Designing a nanobody against a Caenorhabditis remanei F-box associated domain

How does a binder grip a surface where oily and charged side chains lie side by side? The site on this F-box associated domain-containing protein from Caenorhabditis remanei consists mostly of β-strands, with hydrophobic groups interspersed among acids and bases. Covering the former risks stripping water from the latter.

The target sequence is: MLFDLQLEFEKLTISLNSKSDKFLFNQISNKFGLVEDLRISPSWHPGFSPVFTSWPQKIIIMNSAWFTLESLLACPCTRIKLGCSPLGDKDVDEILQKWKAGGFPYLEYLFVEGESISNRWNRWMVIQTDDVSKKATIHTDYKRIEISVTPFD

The starting nanobody is: QVQLVESGGGSVQAGGSLRLSCAASGVSNIFDRMGWFRQAPGKQREFVAAIYSDGVTTYYADSVKGRFTITRDNAKNTMYLQMDSLKPEDTAVYYCNAYDLSSWEPVEDYWGQGTQVTVSS

Predicted starting complex, target first:
């Protein structure tokens, strides 16, 4: 990679499956604010626990076994996709309760899939913020929850 | 148009083996996640196994761990399920499933038509 750290990236894909990948992540994690779309590939080394010091606009983590509820609660991204997540129904409920109370003001879309998500085949629900300024459509299916936010109008 | 086509189903005695295949077509990329689900008569569809595009990140339902092995060949856009030590309880229609996480659009699932696996005692 020959990019200067002063370069802005529209889209960045990284892997976390080697020692050099861990080094690269640590070198650039404070620059993720310059990234519109961050995609983290499904390979992941169990001994690596990445910590975000800045955030992109949109994030996809294909294997998110290391991505905690604490990280998700701190994530200001507009679109978030978490595959292979350790999160369960209680964790997602906590996110939704915070959203209803006006948290996550920029959230447009959240997808979470993982073994701890209950199976609720092809169910659709609509919820709204407490101030009735936004609604969200929740779609549940096998071990996954998908939340799409739209303003009322 | 995207198509997922299962093959390899059939009848086998308990303790036997079968190998299922799922070939994907009509898509320019490989899927980020492919998987197998199954549905026995009168029961809900249940998860069996999944494999990610890296070819090594896998998940298995507890009921099949140690007996089933999921693999994929990204060059052929094909996924496989090796089913060993089959039990009558494994009798079901097996469905191939795939989706792509890399799009910023909501996730869209694709499903095959299913292939029957029958395990007799």
């Amino acid at each position: 990679m020959l990019f200067d750290l002063q370069l802005e990236f529209e889209k960045l894909t990284i892997s976390l499956n080697s020692k050099s990948d861990k080094f690269l992540f640590n070198q650039i994690s404070n620059k993720f604010g310059l990234v519109e779309d961050l995609r983290i590939s499904p390979s992941w080394h169990p001994g690596f626990s990445p910590v975000f010091t800045s955030w992109p606009q949109k994030i996809i983590i294909m294997n998110s076994a290391w991505f905690t509820l604490e990280s998700l609660l701190a994530c200001p991204c507009t679109r978030i996709k978490l595959g292979c997540s350790p999160l369960g129904d209680k964790d997602v409920d906590e996110i939704l309760q915070k959203w209803k109370a006006g948290g996550f003001p920029y959230l447009e879309y959240l997808f979470v899939e993982g073994e701890s998500i209950s199976n609720r085949w092809n169910r659709w629900m609509v919820i709204q913020t407490d101030d009735v300024s936004k609604k969200a459509t929740i779609h549940t299916d096998y071990k996954r929850i998908e939340i799409s936010v739209t303003p009322f109008d | 148009q995207v198509q997922l086509v299962e093959s390899g189903g059939g009848s086998v005695q308990a303790g036997g083996s079968l190998r299922l295949s799922c070939a994907a077509s009509g898509v320019s990329n490989i899927f980020d996640r492919m998987g197998w689900f199954r549905q026995a008569p009168g029961k809900q569809r249940e998860f069996v196994a999944a494999i990610y595009s890296d070819g090594v990140t896998t998940y298995y339902a507890d009921s099949v761990k140690g007996r089933f092995t999921i693999t994929r060949d990204n060059a052929k856009n094909t996924m496989y399920l090796q089913m060993d030590s089959l039990k009558p309880e494994d009798t079901a229609v097996y469905y191939c499933n795939a989706y792509d996480l890399s799009s910023w659009e909501p996730v869209e699932d694709y499903w095959g038509q299913g292939t029957q696996v029958t395990v007799s005692s």

Numbering runs sequentially along each chain and follows no antibody scheme. However plausible they seem, all structures and binding effects here are predictions, not measurements.

At the outset, the binder's CDR3 loop lies along the target's strands, CDR1 and CDR2 approach target M62 and E113, and the framework meets target W121 and Y142. Each trial edits the best design so far, called the template.

1. What happens with Y52F and S53Y in CDR2, together with V107Y in CDR3? Predicted affinity is about the same, and the template stays. F52 cannot keep the tyrosine's hydrogen bond to target E113, although both new CDR2 rings rest against target P42 and M62. Y107 gains a hydrogen bond to target R144 but gives up the valine's contacts with target K81 and Y109. Gains and losses may be cancelling.

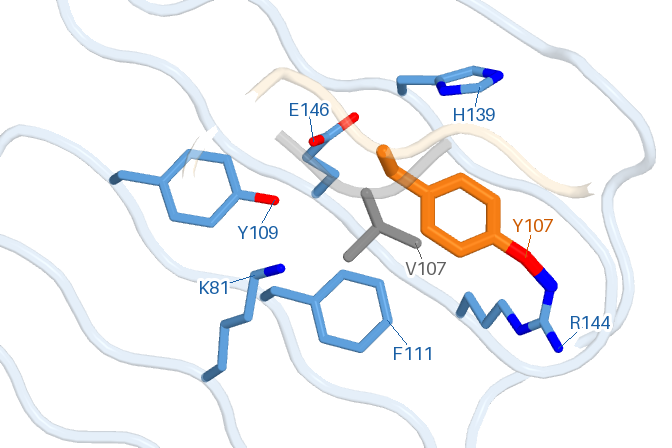
V107Y is shown near target K81, Y109, F111, R144 and E146, with the old side chain gray, the new one orange and target residues blue. These views use one predicted model apiece and draw its polar contacts as dashes; the discussion ignores those that don't recur across predictions.

2. What does V107L do by itself? It leaves predicted affinity essentially unchanged and is not adopted. Leucine still touches target F111 and keeps the backbone hydrogen bond to E146, but loses target K81 and Y109. Binder W104 picks up contacts with both, which may compensate.

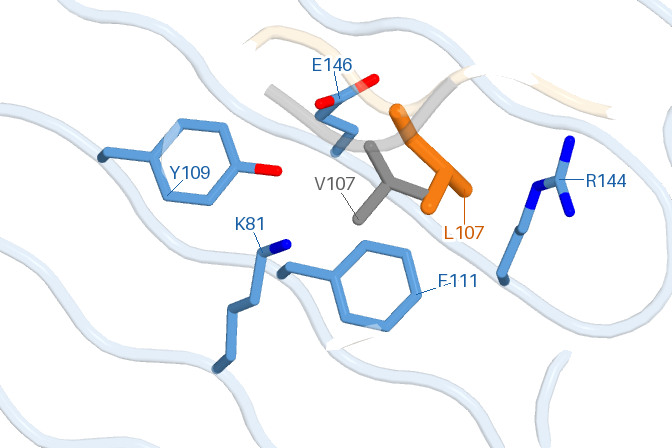
V107L is shown with target K81, Y109, F111, R144 and E146.

3. How about D32Q in CDR1? This edit is predicted to improve binding and enters the template. Aspartate simply lay against target M62, whereas glutamine hydrogen-bonds to the M62 backbone and to target E113. Its neighbour, binder R33, gains a hydrogen bond to the backbone of target Y142. A longer, neutral side chain that donates hydrogen bonds probably suits the surroundings of a glutamate better than another acid does.

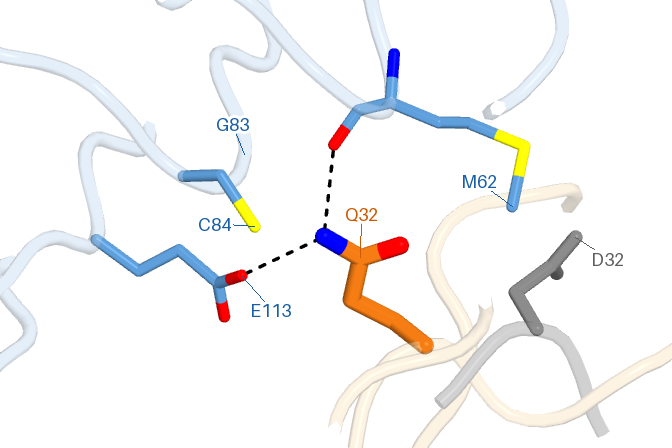
D32Q is shown with target M62, G83, C84 and E113.

4. Suppose CDR3 takes S102D, W104Q and V107K at once: what follows? Predicted affinity falls steeply, and the edits are dropped. D102 forms a salt bridge with target R39, but Q104 only grazes target R79, where tryptophan covered D37, R39 and K58 through I60. K107 stays against target F111 while losing the backbone hydrogen bonds to Y109 and E146. Removing the broad aromatic contact is a likely cause, though this trial does not isolate it.

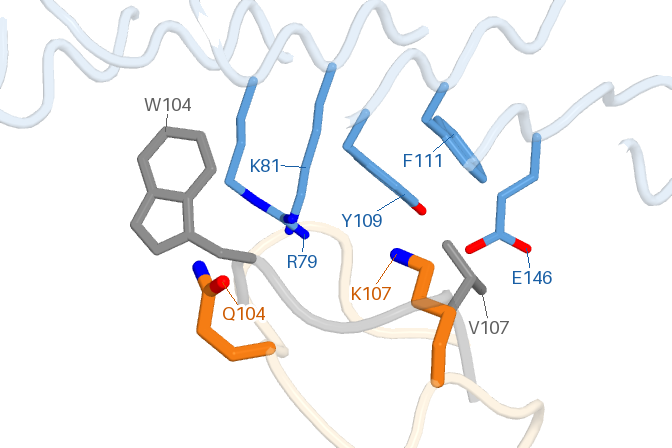
W104Q and V107K are shown near target R79, K81, Y109, F111 and E146, with the old binder overlaid on the new pose.

5. What comes of R33Y in CDR1 with Y99M and S103A in CDR3? Together they are predicted to impair binding severely, so the template stands. Y33 loses the arginine's hydrogen bond to the backbone of target Y142. M99 lies against target F111 and E113 without the tyrosine's hydrogen bond to E113, and binder Q32 loses its own bond to that glutamate. A103 keeps the backbone bond to target K81, so the lost polar contacts seem the likelier explanation.

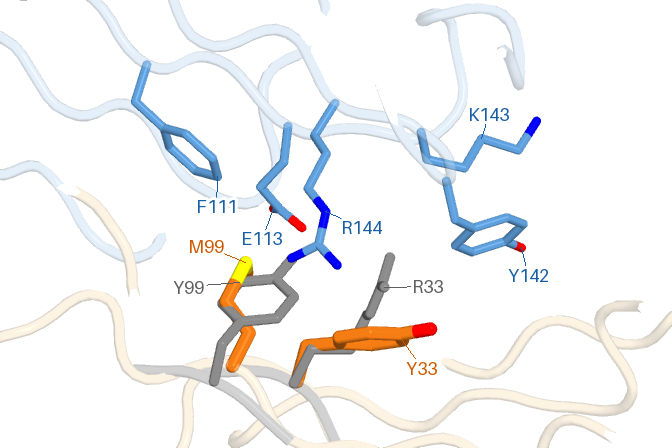
Y99M and R33Y are shown with target F111, E113, Y142 and R144.

6. And if Y99M comes with the CDR2 edits Y52K and Y59W? Predicted affinity falls, and none is kept. K52 makes a salt bridge with target E113, and W59 adds contact with target Y142. Yet binder positions 99 and 32 again lose their hydrogen bonds to E113, and V107 loses its backbone bond to target E146. The new contacts apparently do not repay these losses.

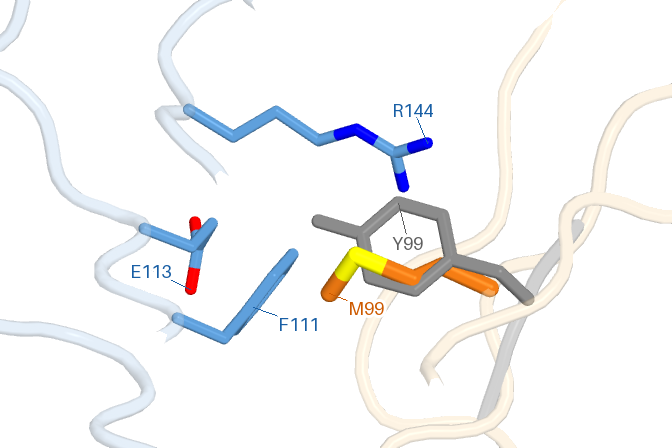
Y99M is shown with target F111, E113 and R144.

7. What is the effect of D109N, which removes a charge from CDR3? It is predicted to impair binding, so aspartate remains. Binder D109 sits near the like charge of target D141 but forms a salt bridge with target R144. Asparagine scarcely reaches either, and binder Q32 loses its hydrogen bond to target E113. Holding on to R144 appears to be worth more than relieving the repulsion.

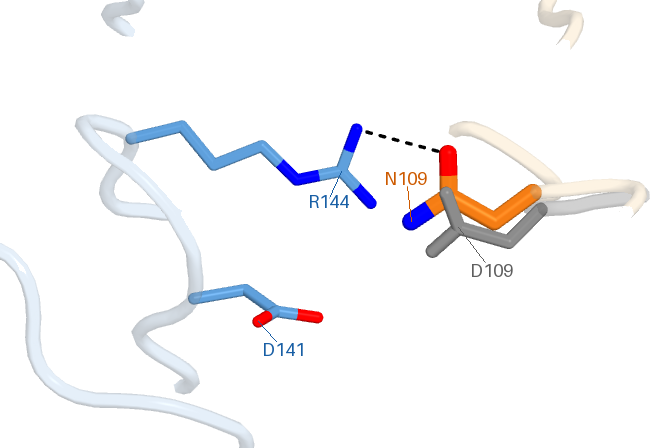
D109N is shown with target D141 and R144.

8. Where do R33K, Y99N and D109Y lead together? Predicted affinity holds roughly level, and the template is unchanged. K33 trades the hydrogen bond to target Y142 for a salt bridge with E113, while N99 retains little contact. The binder's new Y109 lies against target R144 in place of the salt bridge. This packing, along with a new hydrogen bond from binder Y52 to target E113, may offset what is lost.

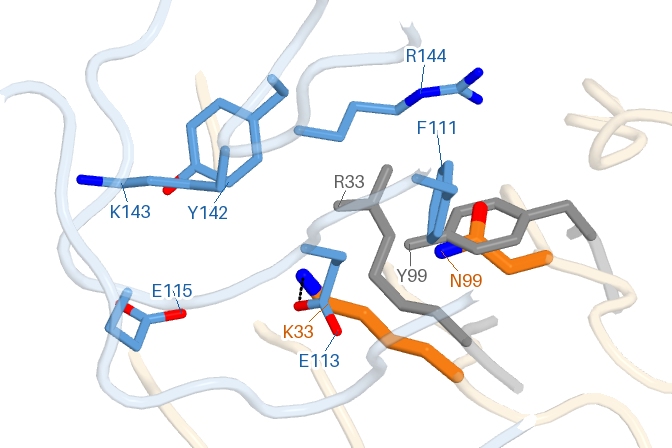
R33K and Y99N are shown with target F111, E113, Y142 and R144.

9. What if W104Y exchanges one aromatic side chain for another in CDR3? Predicted affinity rises, and the edit is carried forward. Tyrosine preserves packing against target D37, K58 and I60 and the backbone bond to R79. It adds target L38, while giving up R39, I59 and the hydrogen bond to D37. Next door, binder E105 gains a salt bridge with target R79. The smaller ring may let this stretch of the loop settle more comfortably.

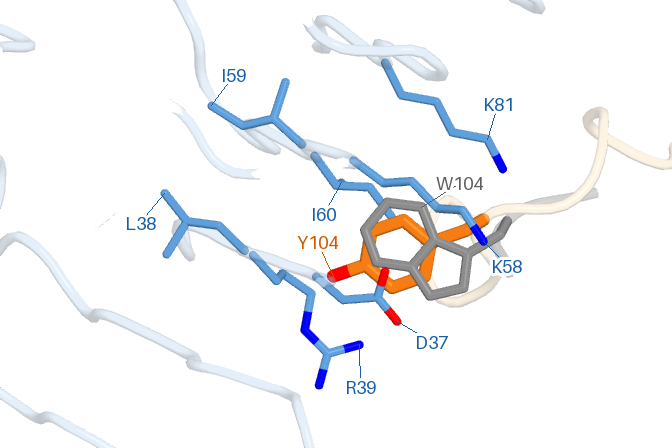
W104Y is shown with target D37, L38, R39, K58, I59 and I60.

10. How does the design respond to G55A in CDR2? Predicted affinity hardly moves, and glycine stays. Neither residue makes lasting contact with the target, so the added methyl group presumably has nothing to engage.

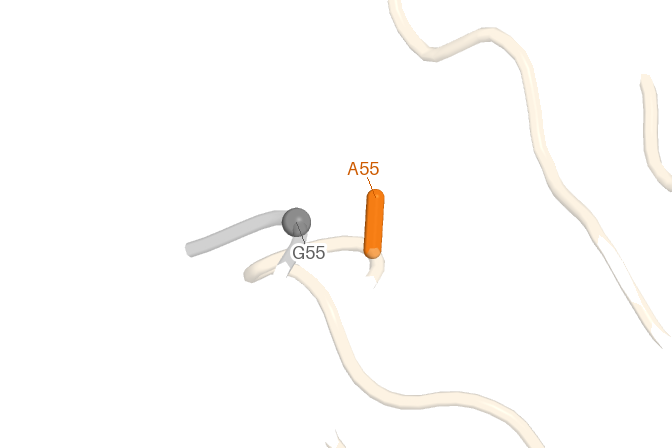
G55A is shown with no target residue close enough to draw.

11. What should we expect from Q32K, S53W and Y104W, one in each CDR? Predicted affinity falls sharply, and the set is discarded. K32 keeps the bond to the backbone of target M62 and meets E113 through a salt bridge instead, while W53 merely brushes target P42 and M62. The restored W104 lacks the backbone bond to target R79, and binder E105 loses its salt bridge there. Undoing W104Y plausibly contributes, but the three effects cannot be separated.

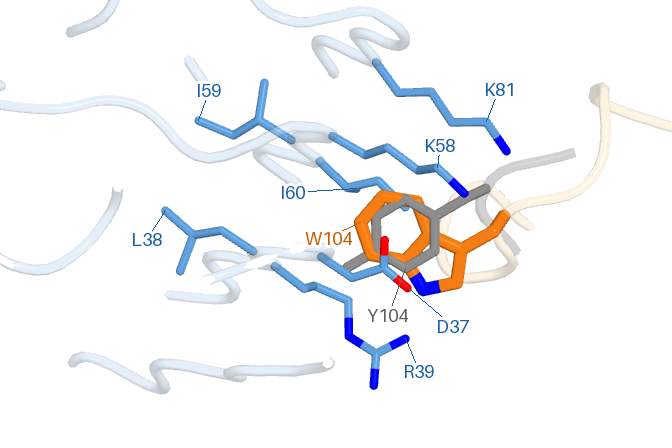
Y104W is shown with target D37, L38, R39, K58 and I60.

12. What does Y99Q do on its own in CDR3? Predicted binding is much as before, so tyrosine is retained. Glutamine gives up the ring's packing and its hydrogen bond to target E113, bonding to target R144 instead. Binder R33 and Y52 step in as polar partners for E113, which may explain the tolerance.

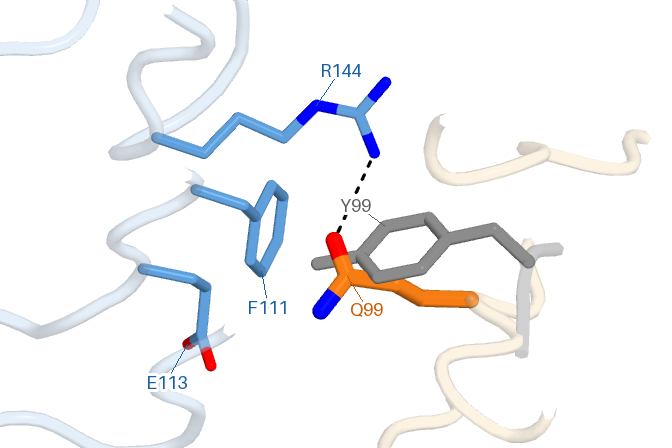
Y99Q is shown with target F111, E113 and R144.

13. How does L101D in CDR3 fare? It is predicted to impair binding greatly, and leucine stays. Leucine rests on target F111, whereas aspartate leaves that ring and only skims target R39, I60 and K81, forming no salt bridge. Binder Q32 also loses its hold on target E113. The likely cost is that a hydrophobic contact gives way to a charge with no partner.

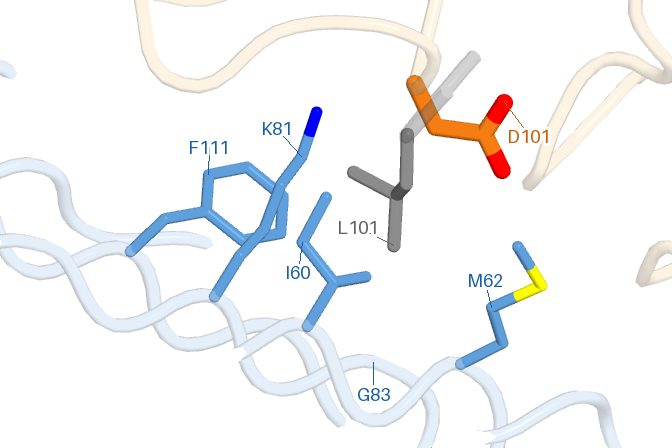
L101D is shown with target I60, M62, K81 and F111.

14. What results from S103D, E105R and V107I, all in CDR3? Predicted affinity rises, and all three join the template. D103 adds a salt bridge to its backbone bond with target K81. R105 loses the salt bridge to target R79 but keeps its own backbone bond to K81. I107 preserves the valine's contacts and adds packing and a backbone bond with target E146. Binder Y104 also gains a hydrogen bond to the backbone of target L38. The loop seems to fit more closely, though no single edit can claim the credit.

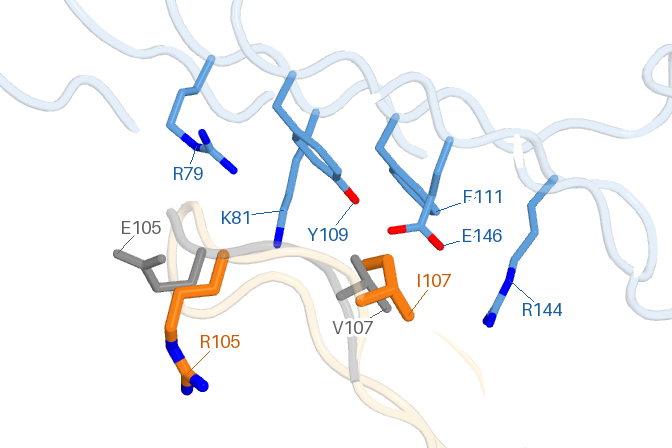
V107I and E105R are shown with target R79, K81, Y109, F111 and E146.

15. What happens when V56R brings a charge into CDR2? Predicted affinity is little changed, and the template keeps valine. Binder I107 loses its contact with target K81, but neither residue at position 56 engages the target steadily, which probably accounts for the indifference.

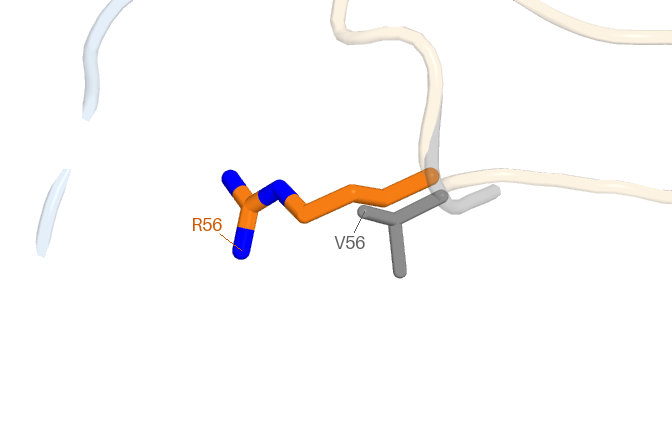
V56R is shown with no target residue near enough to draw.

The best design is therefore the template from trial 14, carrying D32Q, S103D, W104Y, E105R and V107I. Its predicted affinity is far above that of the starting nanobody, and its interface is modelled with confidence.

Its sequence is: QVQLVESGGGSVQAGGSLRLSCAASGVSNIFQRMGWFRQAPGKQREFVAAIYSDGVTTYYADSVKGRFTITRDNAKNTMYLQMDSLKPEDTAVYYCNAYDLSDYRPIEDYWGQGTQVTVSS

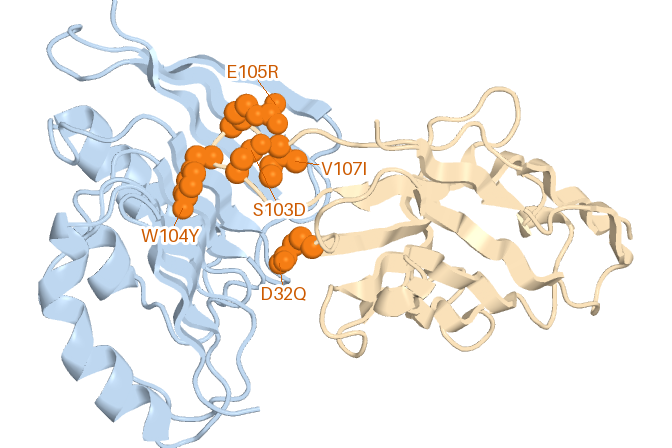
The whole final complex is shown with the target pale blue, the binder pale orange and the side chains that differ from the start as orange spheres.

So what does this target want from a binder? The predictions favor a CDR3 whose backbone hydrogen-bonds to target R79, K81, Y109 and E146. Along that loop they favor a hydrophobic leucine at 101 against target F111, and an aromatic ring at 104 over target D37, K58 and I60, with tyrosine preferred to tryptophan. Aspartate at 103 beside target K81, arginine at 105 and isoleucine at 107 are favored as a set. Binder position 109 appears to need real contact with target R144, which aspartate supplies. The binder's framework residues F37, R45, F47 and W111 cover target W121 and Y142, although no trial tests them.

In CDR1, the predictions favor glutamine at 32, linking the backbone of target M62 to E113. Every trial in which predicted affinity falls lacks this glutamine's bond to E113, a suggestive pattern rather than proof of cause. Binder position 99 accepts tyrosine or glutamine, while methionine appears only in unfavorable combinations, and the edits at 55 and 56 offer no predicted gain. The predictions argue against putting an acid at 101, swapping D109 for its amide, or counting on a new salt bridge to pay for lost packing and hydrogen bonds.